The starting design is a nanobody that sits against a loop-rich patch of its target, a PaaI family thioesterase from Bacillota.

Target sequence: MPNIEKLKQFFAKDLFALSLGIEIVDIKEHQATCELILKETHYNAGGSVQGGVLFTLGDFAFAVASNSAGFLTVSLNNTISYFSPPKGNKLTATATRLNSTKRTCIYEVSLLDTYDTLVAKMTVTGYIKDIPLDVV

Starting nanobody: EVQLVESGGGLVQAGGSLRLSCAASGSISSVQEIGWYRQAPGKQRVVVASIDKDGDIGYSNSVKGRFTISRDNAKNTVYLQMNSLKPEDTAVYYCWLKRLRGRWYWGQGTQVTVSS

This is the structural model for those sequences.
């Protein structure tokens, strides 16, 4: 079983994600939920949430979910589709494993706005390195 | 640049009603989103209801069916009609406005207390 406090300590070293304000709020077997409270700095010049903010939130949720199994796991491919502008000031990303082999995994990430509207979706292919992580 | 002033809070018994008003110092007709958030003691500030620039309304699940958001663009005012109030609705209620380019404005808040 993954230890959420050890994972928070491990991912606290991700200064880029920390600078955006991304937080881990739940971890289950092969699943993680992360949140982001939007700030003015998250918006593009046109007044919409920066697509990169949604991408980073989703990629971070993937990283938490996949690395929680205890082996260093990195992204090989990320595909994101943006469906609609988020409303409110909270984004929630839930990464769930769809399939795994010894060295690869495939995750789906759902991104919801404050009203639980699906505003974006990612598919992530990960590579599982034979490198243990201290998350237990 | 924009000031928001809430009014209408107070103490009310469970099952009662209150109407909150938020007066804006500038036009609200062109905003990206305007609405209400609340913060209960020891909790994070969370959304209650909002209206976007296209007139689409969102409600949090905890207030849907009991609260109604509306606005009067001529008066630069947004309202929150709160019916069937519960003790769990006790919070400071904040008016919130989001403008183009992501600039946000908050009011000072108005206390709503619902006694059992």

Numbering is sequential along each chain and follows no antibody scheme. All structures and outcomes here are computed predictions, plausible but untested by experiment.

The binder's E33 and D52 meet target K87, while its Y37 and W96 rest on target N89 and G88, respectively. Binder V47 and S50 hold target Y115. In CDR3, K98 hydrogen-bonds to target Y43 and G88, R103 leans on target E40, and W104 covers target L38, K39, E40, Y43 and N89.

## Variant 1: G58I

In CDR2, G58 only grazes target Y115. Would G58I make the binder better?

Prediction: Probably not; it looks unchanged. Isoleucine packs against target K87 and Y115, but nonpolar contact alone seems to add little here. The starting design remains the parent, the design on which the next variant is built.

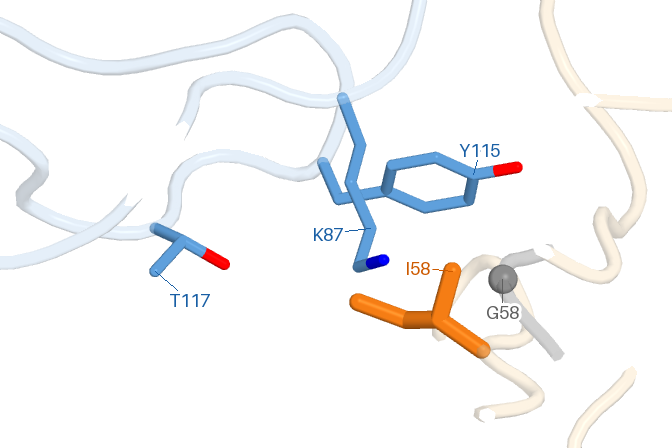
G58I, with the old side chain in gray, the new one in orange, and target K87, Y115 and T117 in blue. These views use one predicted model apiece and draw its polar contacts as dashes; only those that persist from model to model count as bonds in the text.

## Variant 2: K53S+G58D+R101S

Binder K53 has no steady target contact, G58 grazes target Y115, and R101 brushes target A45 and G47. What is the net effect of K53S+G58D+R101S on binding?

Prediction: A net gain in modelled binding, and this becomes the parent. D58 forms a salt bridge with target K87 and rests on target Y115, while the serines make little or no contact. Binder Q32 also gains a hydrogen bond to the backbone of target G47. The new charge pair is a likely contributor, though this variant cannot separate the three replacements.

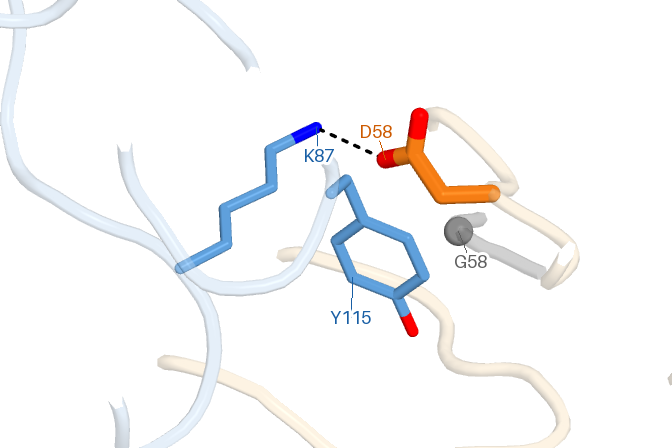
G58D beside target K87 and Y115.

## Variant 3: Q32E+D52E

Q32 in CDR1 hydrogen-bonds to the backbone of target G47, and D52 in CDR2 pairs with target K87. Is Q32E+D52E an upgrade?

Prediction: No, a large downgrade, with no reliable bound pose. Glutamate lacks glutamine's hydrogen-bond donor and reaches farther than aspartate, so either replacement could be responsible.

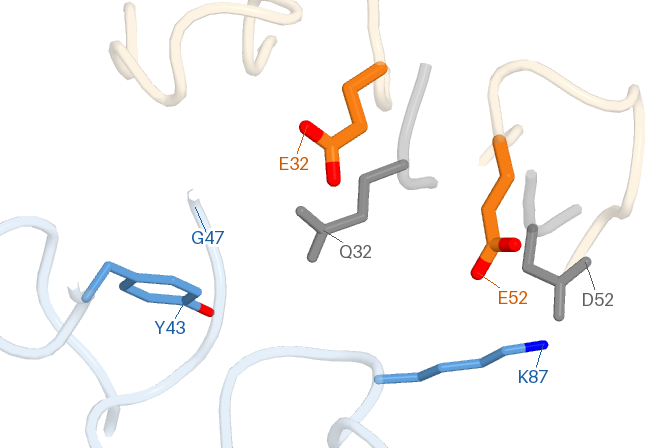
Q32E and D52E with target Y43, G47 and K87.

## Variant 4: Q32S+Y59I+K98V

Binder Q32 bonds to target G47, Y59 skims target Y115, and K98 both lies against and hydrogen-bonds to target Y43. What does Q32S+Y59I+K98V do to the strength of the complex?

Prediction: It is expected to weaken it greatly. The binder can no longer be placed with confidence. Serine may be too short for glutamine's bond, and valine's side chain cannot make lysine's, but the individual effects are unknown.

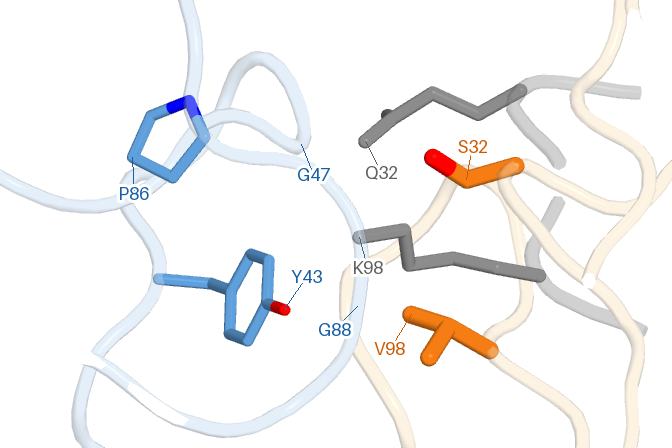
Q32S and K98V with target Y43, G47, P86 and G88.

## Variant 5: D58G

Binder D58 pairs with target K87 and rests on target Y115. True or false: D58G makes the nanobody a weaker binder.

Prediction: True, it is predicted to become weaker, and its pose is uncertain. Glycine returns while S53 and S101 stay, so the aspartate itself matters, probably through its salt bridge.

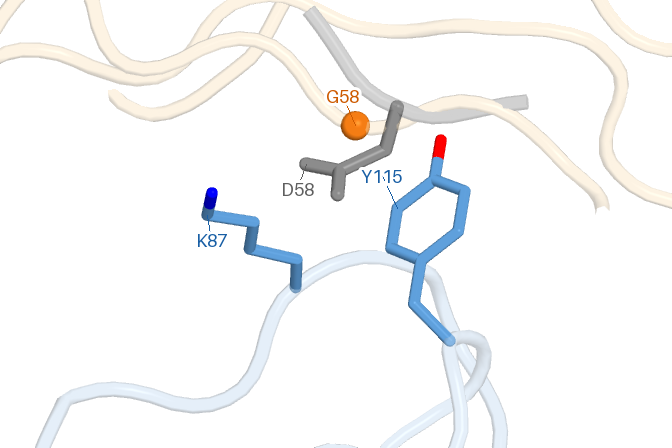
D58G beside target K87 and Y115.

## Variant 6: D52W+D58K

Both of these CDR2 aspartates form salt bridges with target K87. Would D52W+D58K make the binder better?

Prediction: Probably not; it looks worse. No dependable pose emerges. Trading two negative charges for a bulky ring and a positive charge plausibly makes a poor setting for the target's lysine.

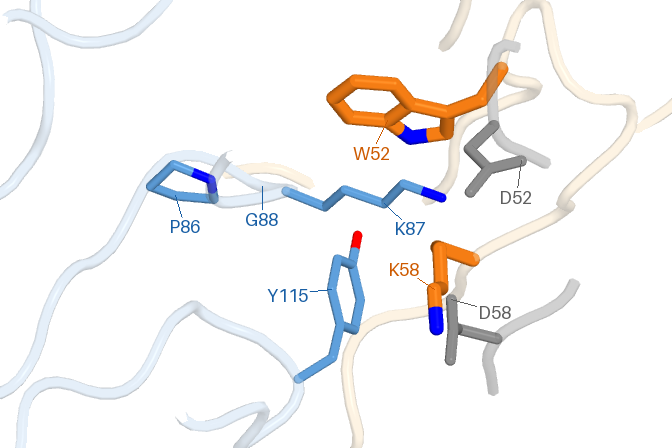
D52W and D58K with target P86, K87, G88 and Y115.

## Variant 7: W96H

At the base of CDR3, W96 lies against target G88. What is the net effect of W96H on binding?

Prediction: A net loss in computed binding. Histidine finds no steady contact. Binder E33 loses its hold on target K87 and G88, and binder S50 loses its backbone bond to target Y115. Framework residues Q44, R45 and V47 pick up new contacts, suggesting that the binder shifts without the large ring beneath it.

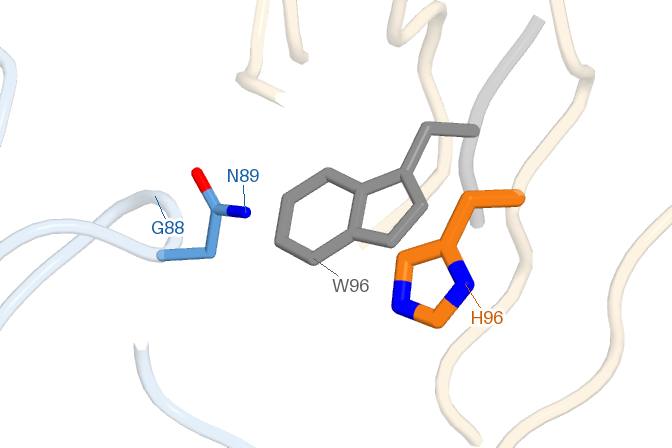
W96H beside target G88 and N89.

## Variant 8: Q32T

Binder Q32 hydrogen-bonds to the backbone of target G47. Is Q32T an upgrade?

Prediction: No, a downgrade. Threonine makes no lasting contact with the target, probably because its short, branched side chain cannot span the gap that glutamine does.

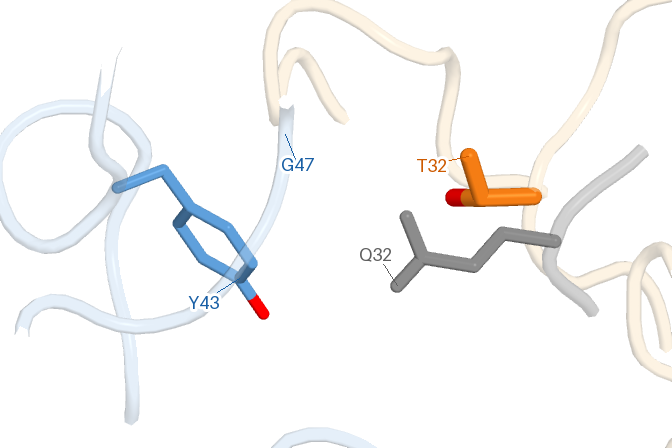
Q32T with target Y43 and G47.

## Variant 9: L100V+G102P

In CDR3, L100 brushes target G46 and G47, and G102 lightly touches target E40, Y43 and G47. What does L100V+G102P do to the strength of the complex?

Prediction: It weakens the modelled complex. Valine keeps leucine's faint contacts and proline settles against target Y43, so the contacts do not explain the loss. Proline may restrict a loop that needs glycine's flexibility, but valine could also be at fault.

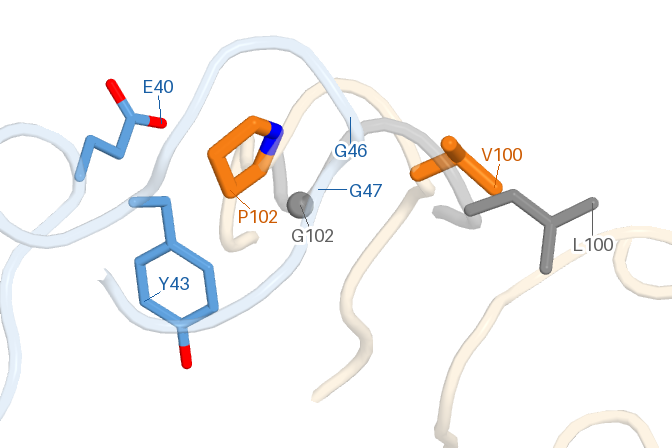
L100V and G102P with target E40, Y43, G46 and G47.

## Variant 10: W104Q

The parent's W104 covers target L38, K39, E40 and Y43, and its backbone bonds to target E40. True or false: W104Q makes the nanobody a weaker binder.

Prediction: False, it is predicted to bind more strongly, and W104Q is carried forward. Glutamine gives up those contacts for a hydrogen bond to the backbone of target L38, and binder K98 regains its bond to the backbone of target G88. This partly charged patch may suit a slim polar side chain better than a broad ring.

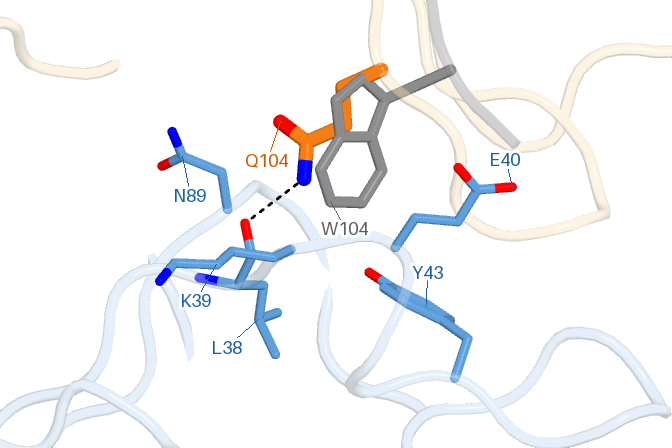
W104Q with target L38, K39, E40, Y43 and N89.

## Variant 11: D52Q+S101H

Binder D52 forms a salt bridge with target K87, while S101 now just skims target E40 and Y43. Would D52Q+S101H make the binder better?

Prediction: Probably, yes, and both replacements pass into the parent. H101 nestles against target A45 and G47 and hydrogen-bonds to the A45 backbone. Q52 lies along target K87, which gains binder D56 as a salt-bridge partner. The design thus seems to add a foothold while keeping the lysine paired, although neither replacement can be credited alone.

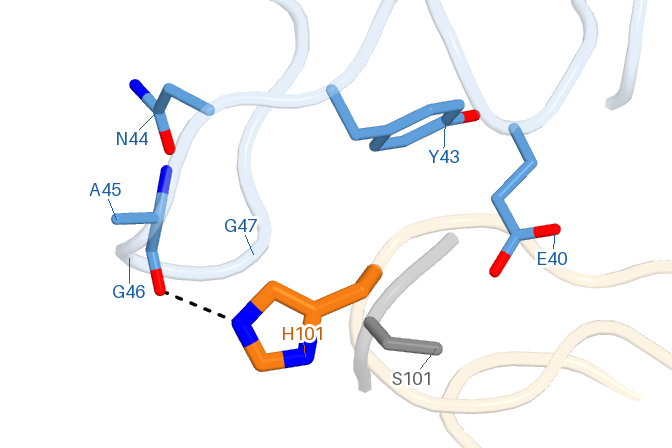
S101H with target E40 and the loop from Y43 to G47.

## Variant 12: E33Q

In CDR1, E33 rests on target K87 and hydrogen-bonds to the backbone of target G88. What is the net effect of E33Q on binding?

Prediction: A large net loss in expected binding. Glutamine keeps both contacts, but binder D58 loses a backbone bond to target Y115, and binder W96 and H101 ease off target N89 and G47, respectively. These changes hardly explain so large a drop; the negative charge near target K87 may be what counts.

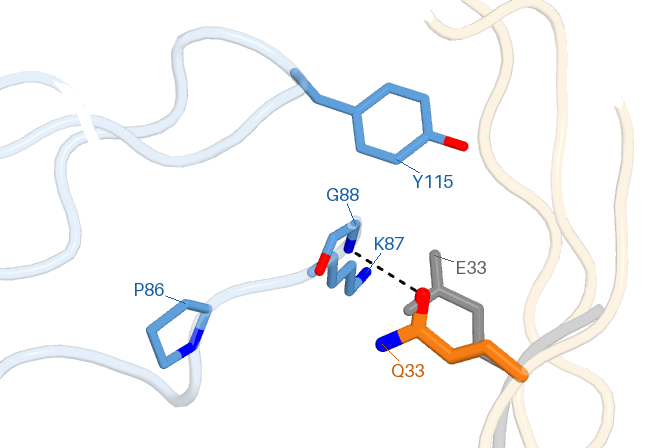
E33Q with target P86, K87, G88 and Y115.

## Variant 13: L100F+Q104F

Binder L100 now sits against target G47, and Q104 bonds to the backbone of target L38. Is L100F+Q104F an upgrade?

Prediction: No, a downgrade. F100 has no steady contact, while F104 spreads over target L38, K39, Y43 and N89 without the hydrogen bond. Binder K98 also loses its bond to target G88, and binder D58 its backbone bond to target Y115. This fits a polar preference at position 104, though L100F may share the blame.

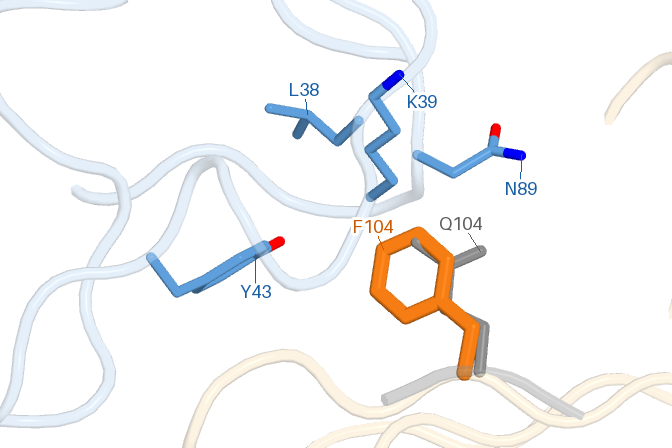
Q104F with target L38, K39, Y43 and N89.

## Variant 14: H101Y

Binder H101 lies against target A45 and G47 and bonds to the A45 backbone. What does H101Y do to the strength of the complex?

Prediction: Nothing notable is expected, and the parent keeps histidine. Tyrosine covers the same residues without the hydrogen bond, which suggests that a ring's packing matters more here than that bond.

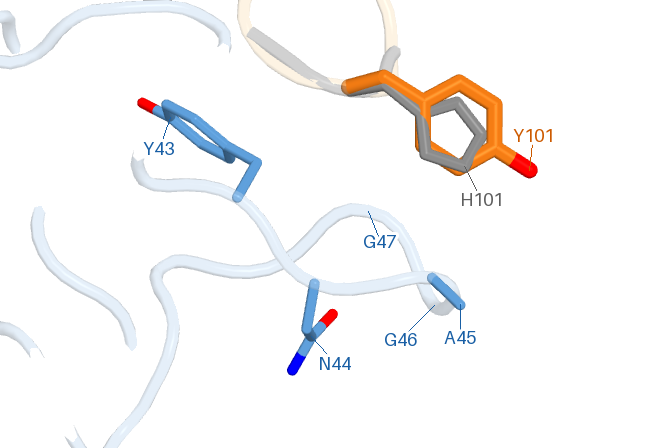
H101Y beside the target loop from Y43 to G47.

## Variant 15: S50H

In CDR2, S50 hydrogen-bonds to target Y115 through both backbone and side chain. True or false: S50H makes the nanobody a weaker binder.

Prediction: False; its predicted binding barely shifts, and serine stays. Histidine keeps both bonds and adds packing against target Y115, but binder D58 loses its backbone bond to that residue, perhaps cancelling the benefit.

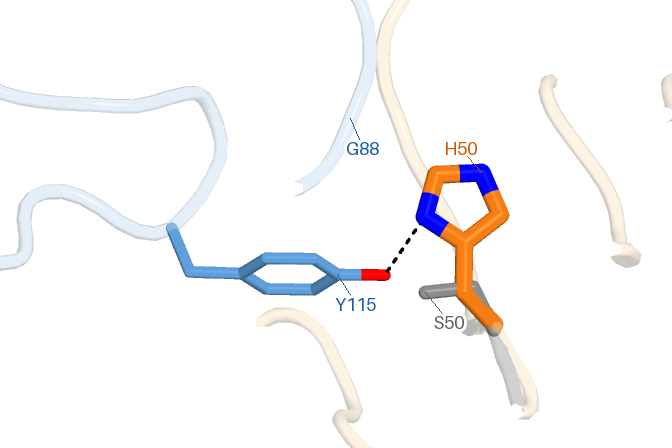
S50H with target G88 and Y115.

## What the target wants

The best design carries D52Q+K53S+G58D+R101H+W104Q. It is predicted to be far better than the start, with a confidently modelled interface.

Final nanobody: EVQLVESGGGLVQAGGSLRLSCAASGSISSVQEIGWYRQAPGKQRVVVASIQSDGDIDYSNSVKGRFTISRDNAKNTVYLQMNSLKPEDTAVYYCWLKRLHGRQYWGQGTQVTVSS

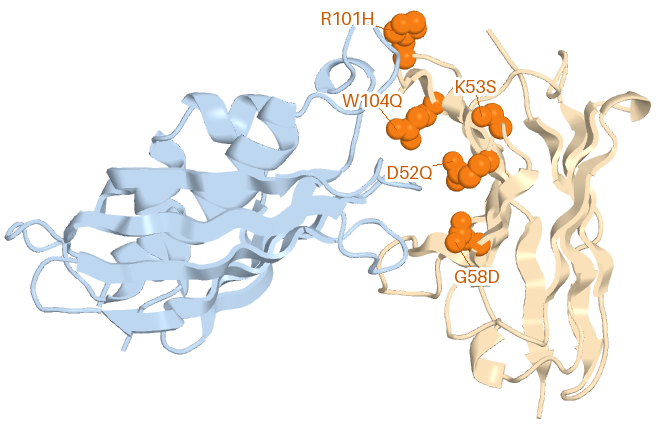
The final complex, with the target in pale blue, the binder in pale orange, and side chains that differ from the start as orange spheres.

The predictions favor negative charge around target K87: glutamate at binder position 33 and aspartate at 58, joined by D56 when position 52 is glutamine. They also favor polar side chains long enough to reach the target's backbone, as binder Q32, K98 and Q104 do at target G47, G88 and L38.

For packing, they favor tryptophan at binder position 96, over target G88 and N89, and accept histidine or tyrosine at 101, against target A45 and G47. Binder Y37, V47 and S50 complete the interface at target N89, T114 and Y115, with histidine tolerated at 50.

On the binder, the predictions argue against removing the charge at 33 or 58, shortening 32, shrinking 96, or returning to an aromatic side chain at 104. L100 and G102 are also best kept, although the evidence for them comes only from combined replacements.